Researcher: The target is a SURP motif domain-containing protein from Bilateria, possibly a single domain of it: MPSIDVIQTPIEDGKLTTEEVPTTKPSIGIIYPPPEVRNIVDKTASFVARNGPEFENRIRQNEVNNPKFNFLQPTDAYHGYYQHKVEEFKQGRGTL

The starting nanobody is: EVQLVESGGGLVQAGGSLRLSCVASGITDDLLGMAWYRQPPGNERDWVATILGSVGYYADSVKGRFTVSRDNAKNTLYLQMNSLEPEDTATYYCWDDMKGIWGQGTLVTVSS

In silico complex, binder last:
Amino acid sequence: MPSIDVIQTPIEDGKLTTEEVPTTKPSIGIIYPPPEVRNIVDKTASFVARNGPEFENRIRQNEVNNPKFNFLQPTDAYHGYYQHKVEEFKQGRGTL
Amino acid sequence: EVQLVESGGGLVQAGGSLRLSCVASGITDDLLGMAWYRQPPGNERDWVATILGSVGYYADSVKGRFTVSRDNAKNTLYLQMNSLEPEDTATYYCWDDMKGIWGQGTLVTVSS
């Protein structure tokens, strides 16, 4: 755990970042998921970005009891990463 | 390497049914997020259906008539097409968003 004073905090390795104003201070933000989780998040984000935001609610409801889709809940550690990927795919910059 | 091979297309009269198959080799995520698209003659590819998680999602134009499903043991994605209309005439492709890969397509022609 890199924790150092400075920048990021006691968290799992897979950091990290919410957009911040200056680059002089690192910030903690988006938590980067491990590869297996990333696969389902990225595919879901791509689908939502391509086909419209109403599908996000439908997936959340349909998979409410499926832990693999927990990232759709605002309280999940990977929700920020998911939202970031949706935006990346909307702008045509997402990588799968 | 990943390959997608569609089959099951053909000529069918309006009101009829067809079942398309897409055999996916080299995919190990249980066909997660795989999709069907179609390209009508002279037009762009349009999204048809996607299987994601436990259920399928559909374009409005096919909802209630088409069903996407998968058989993970055979690594195969299916599209059951019922109540076909001439407007469903197109080349149908399966698609893996993660790999950015299309199959070669299978032609469906619906005659009136």

How does it sit?

Modeller: Every structure and binding effect here is computed, not measured. Numbering is sequential along each chain, without an antibody scheme. The binder's framework W47 and CDR2 residues T50, L52 and Y57 cover a hydrophobic patch around target F47, F55 and I59, while binder S54 hydrogen-bonds to target E63. D29 in CDR1 and D96 in CDR3 form salt bridges with target K43.

Researcher: What does S54R/D97E do to the binder?

Modeller: It brings a large predicted loss. Originally, binder S54 bonds to target E63, and binder D97 to target S46 and R50. The variant has no reliable placement, so contacts cannot explain the result.

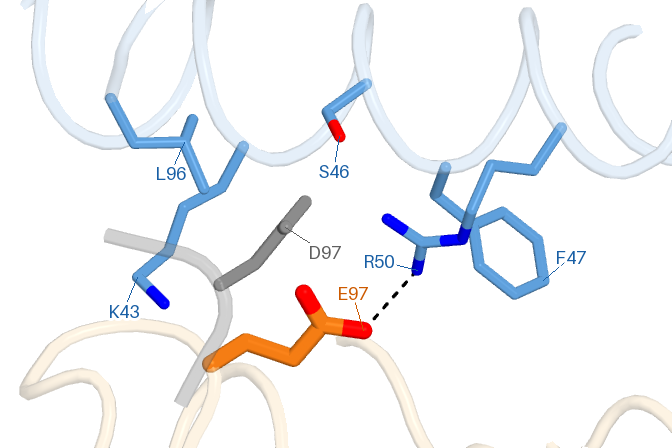
D97E near target K43, S46 and R50, with the old side chain gray, the new one orange and target residues blue. Throughout, dashed lines are the polar contacts of just the one model drawn; the text counts only contacts that most of the models share.

Researcher: And S54R/Y57Q?

Modeller: A predicted loss. R54 adds a salt bridge to target E63, but Q57 gives up the tyrosine's packing against target F47 and I59. The binder shifts, and CDR1 loses its bonds to target N39 and K43.

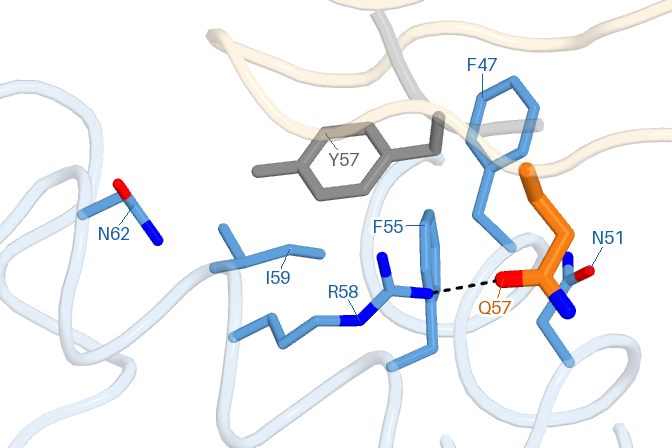
Y57Q beside target F47, N51, F55 and R58.

Researcher: What about G56P/Y57Q/M98L?

Modeller: The predicted loss is large. P56 gains a backbone hydrogen bond with target R58, Q57 rests against target N51 and F55, and L98 in CDR3 extends its packing from target K43 to N39 and D42. CDR1 again loses its bonds to K43. No single edit can be blamed.

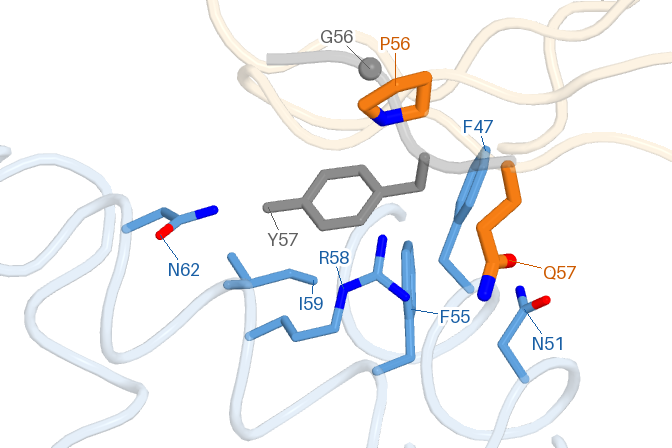
G56P/Y57Q with target N51, F55 and R58.

Researcher: How does G33F/Y57Q fare?

Modeller: It gives a predicted gain and becomes the baseline. In CDR1, G33 only grazes target K43, whereas F33 lies against I40, K43 and F47, plausibly filling a gap. Q57 hydrogen-bonds to target N51. The binder shifts, exchanging D29's salt bridge to target K43 for one from D30 to target K68. The credit belongs to the pair.

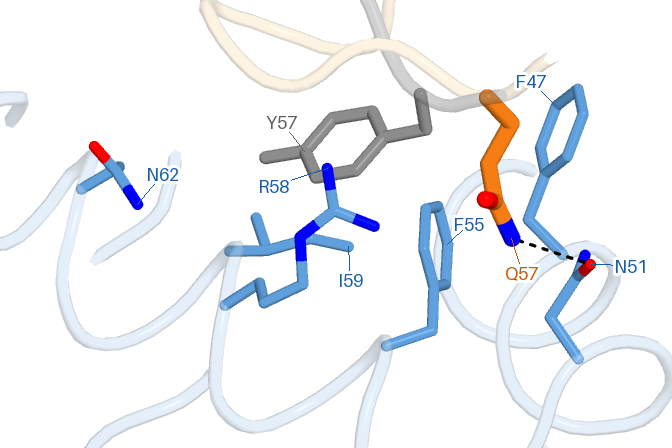
Y57Q among target F47, N51, F55 and I59.

Researcher: From that baseline, G56D?

Modeller: A large predicted loss. The backbone bond to target R58 survives, but binder F33 leaves target I40, and binder L52 leaves target F55. CDR2 may need glycine's flexibility here, which would also fit the proline variant.

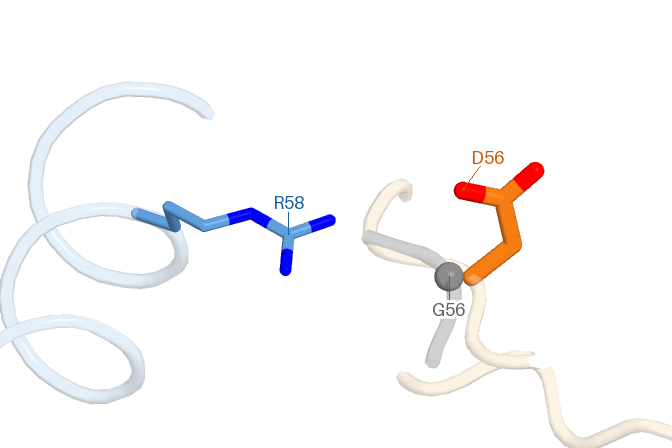
G56D next to target R58.

Researcher: What happens with Q57Y/D97E?

Modeller: The result is a predicted loss. Y57 hydrogen-bonds to target N62 in place of N51, and E97 forms its salt bridge with target R50 in place of K43. Binder L52 and V55 both come off target F55, perhaps displaced by the ring.

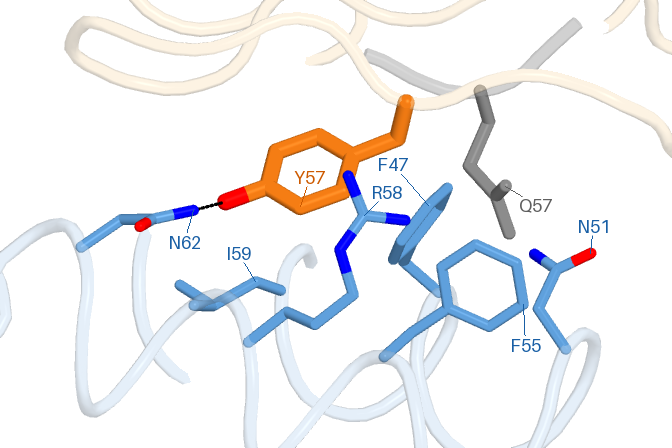
Q57Y beside target N51, F55, R58 and N62.

Researcher: And S54K/D97Y/M98A?

Modeller: That is a large predicted loss. It replaces side chains that meet target E63, K43 and N39 in the baseline, but its position is too uncertain to describe new contacts.

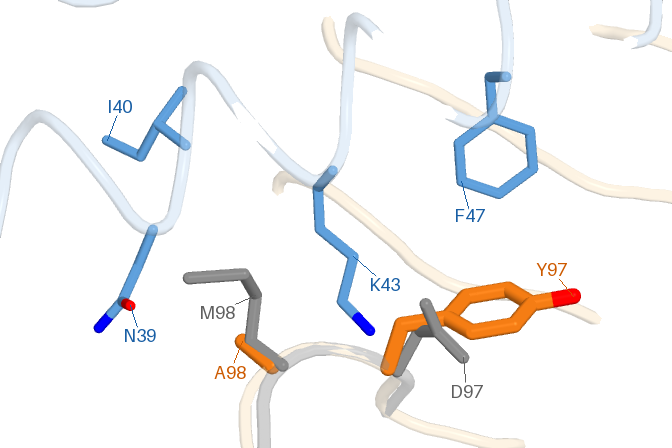
D97Y/M98A, overlaid on the baseline pose, near target N39, I40, K43 and F47.

Researcher: What does D30F do?

Modeller: It produces a predicted loss. The ring still touches target K68 but cannot form aspartate's salt bridge, suggesting that charge matters at this CDR1 position.

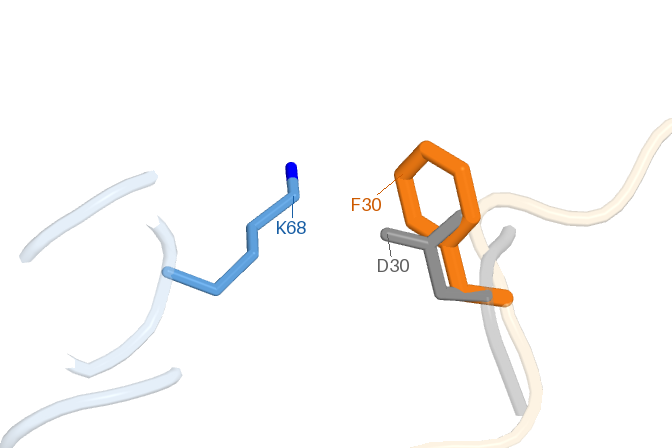
D30F next to target K68.

Researcher: And D97E alone?

Modeller: A predicted gain, so it joins the baseline. E97 keeps the backbone bond and packing with target K43, though the salt bridge goes. Binder W47 and Q57 now reach target F47 as binder L52 leaves it, so the benefit may be indirect. This also points to Q57Y as the liability in Q57Y/D97E.

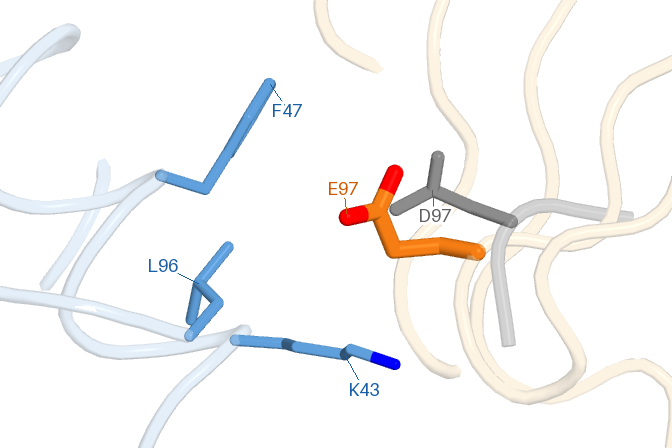
D97E with target K43, F47 and L96.

Researcher: What about G100E?

Modeller: Predicted binding is essentially unchanged, and the baseline stays. Glutamate gives this previously unengaged CDR3 position a salt bridge to target K43. The cost of shedding water may offset the attraction.

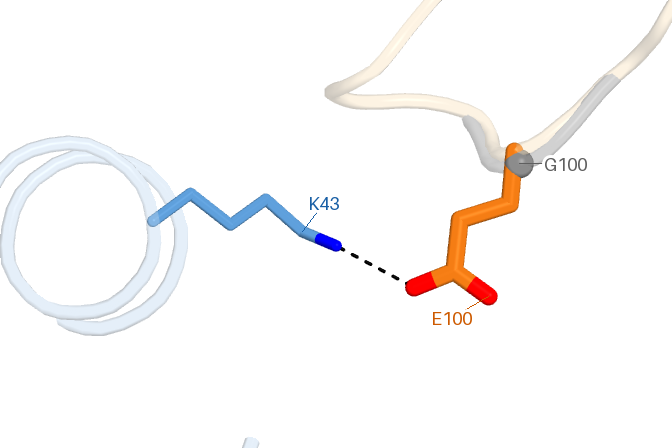
G100E beside target K43.

Researcher: How does L32M/G53S compare?

Modeller: It shows a large predicted loss. M32 keeps target F69 but trades I40 and K68 for E63. S53 also engages target E63, which glycine hardly reaches, while binder S54 loses its backbone bond there. Crowding is a possible cause.

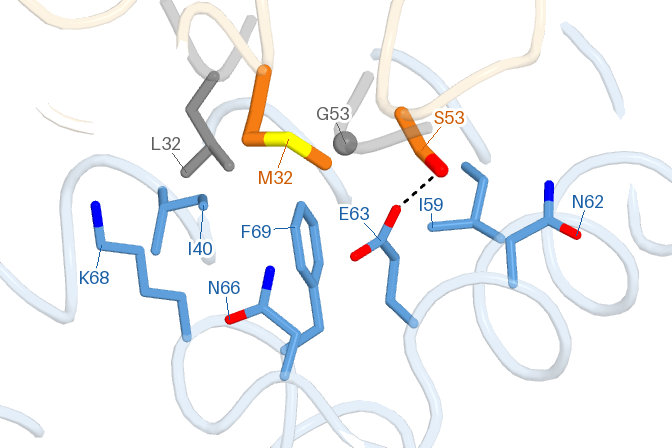
L32M/G53S among target I40, E63, K68 and F69.

Researcher: And F33M/L52F/S54Y?

Modeller: Another large predicted loss. M33 lets go of target F47, F52 picks it up, and Y54 retains only the backbone bond to target E63. Binder V55 also leaves target F55. These effects cannot be separated.

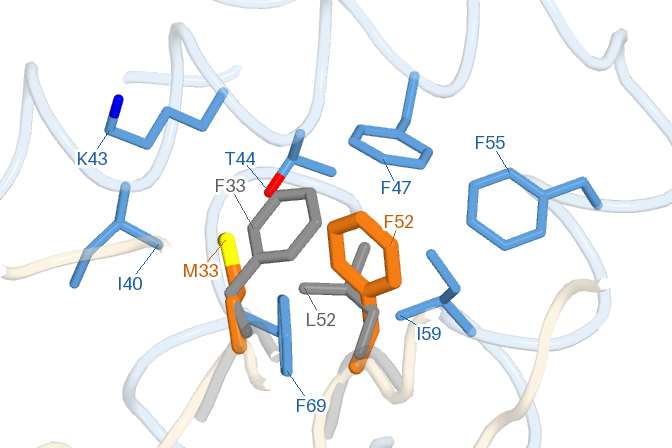
F33M/L52F with target K43, F47, F55 and I59.

Researcher: What comes of S54R/M98L/G100E?

Modeller: A predicted gain, and all three edits enter the baseline. R54 keeps serine's backbone bond to target E63, forms a salt bridge with it and reaches the backbone of target N62. L98 packs against target N39 and I40, as methionine does, and E100 pairs with target K43. Since G100E alone is neutral, the gain probably needs at least one other edit.

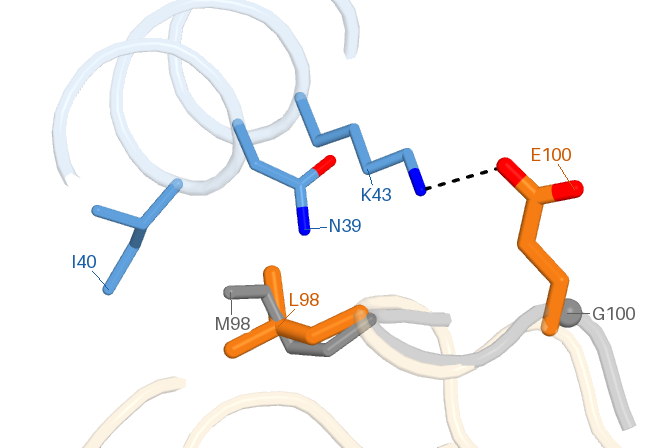
M98L/G100E near target N39, I40 and K43.

Researcher: What about R54K?

Modeller: The prediction is about level, so R54 stays. Lysine lacks the salt bridge but keeps the backbone-mediated bonds to target N62 and E63, suggesting that the bridge is dispensable.

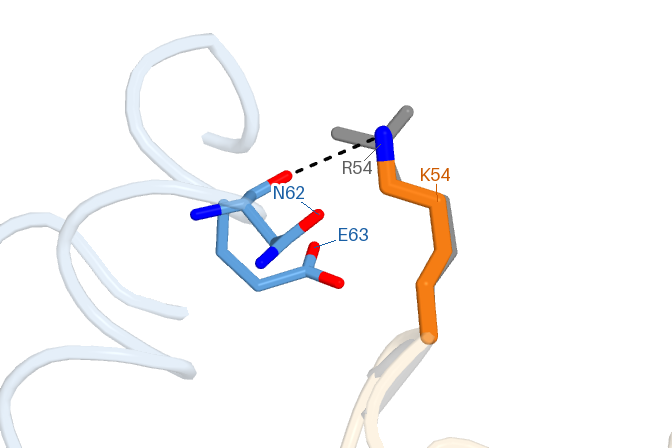
R54K beside target N62 and E63.

Researcher: And E100D?

Modeller: It comes out as a predicted loss. The shorter acid no longer reaches target K43, and binder E97 stops packing there. Glycine also lacks the bridge yet matches glutamate earlier, so aspartate may carry an additional cost.

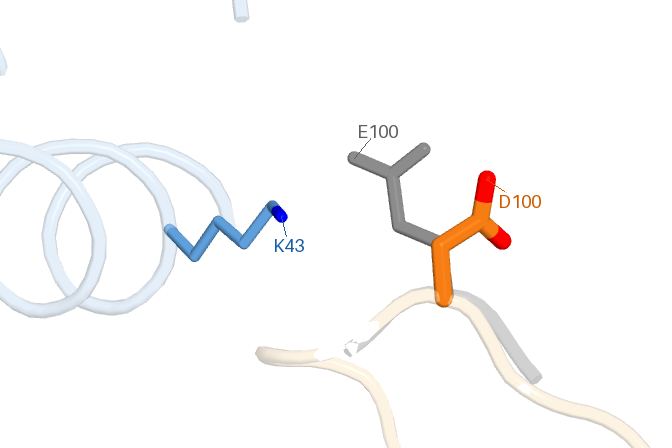
E100D near target K43.

Researcher: What does E100K do?

Modeller: That too is a predicted loss. The salt bridge gives way to a positive charge near target K43, which probably repels it.

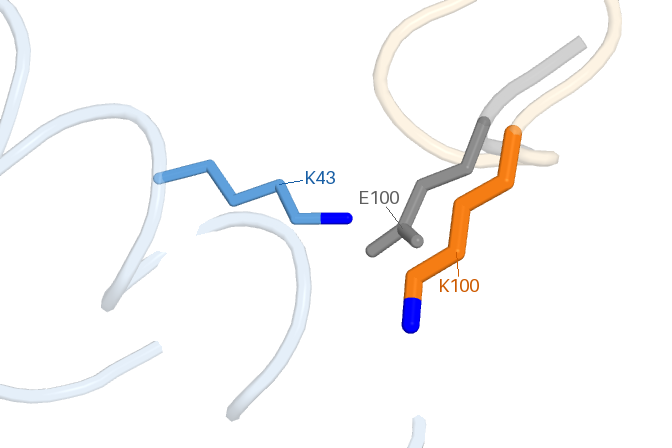
E100K near target K43.

Researcher: How about L52W/L98A?

Modeller: A large predicted loss, with no dependable pose. In the baseline, L52 nestles among target F55, I59 and F69, and L98 covers target N39 and I40. Tryptophan may be too bulky or alanine too small, but that is conjecture.

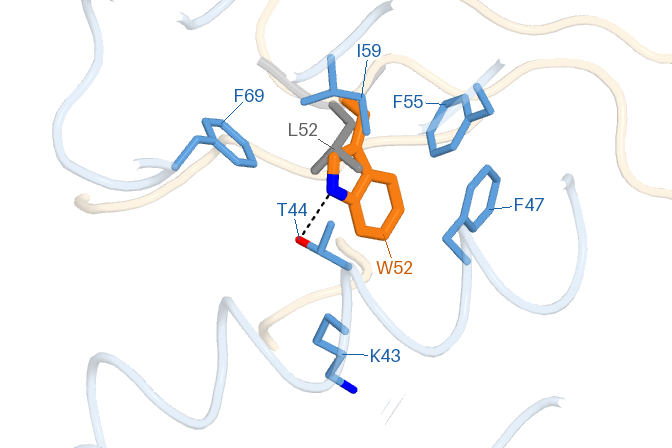
L52W among target F47, F55, I59 and F69.

Researcher: Which design is best overall?

Modeller: The one carrying G33F/S54R/Y57Q/D97E/M98L/G100E, a large predicted gain over the start with a confidently modelled interface: EVQLVESGGGLVQAGGSLRLSCVASGITDDLLFMAWYRQPPGNERDWVATILGRVGQYADSVKGRFTVSRDNAKNTLYLQMNSLEPEDTATYYCWDELKEIWGQGTLVTVSS

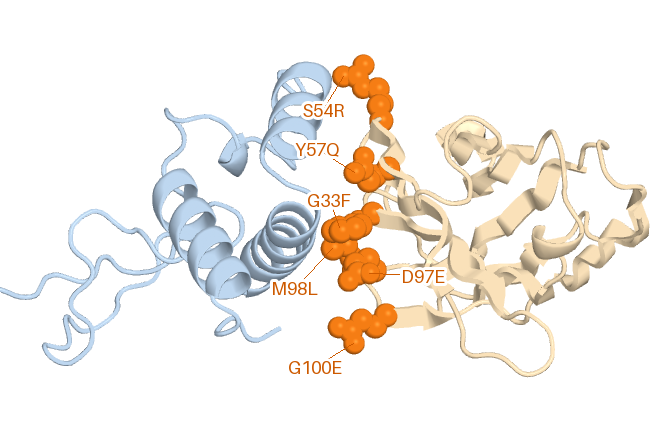
The final complex, with the target pale blue, the binder pale orange and side chains that differ from the start as orange spheres.

Researcher: What does this target want from a binder?

Modeller: The predictions favor hydrophobic cover for target F47, F55, I59 and F69, supplied by binder F33, W47, T50, L52 and V55. Alongside F33, they prefer glutamine to tyrosine at binder 57, where it bonds to target N51 and R58.

Around that core, they favor a long basic side chain at binder 54 facing target N62 and E63, glutamate at 97 against target K43, and a hydrophobic residue at 98 over target N39 and I40. Aspartate beats phenylalanine at binder 30, near target K68. Context matters, since S54R, Y57Q, D97E and M98L each appear in both predicted gains and losses.

They argue against replacing binder G56, and against aspartate or lysine in place of E100. Larger residues at binder 52 and 53 also look unfavorable, though that evidence comes only from combined edits.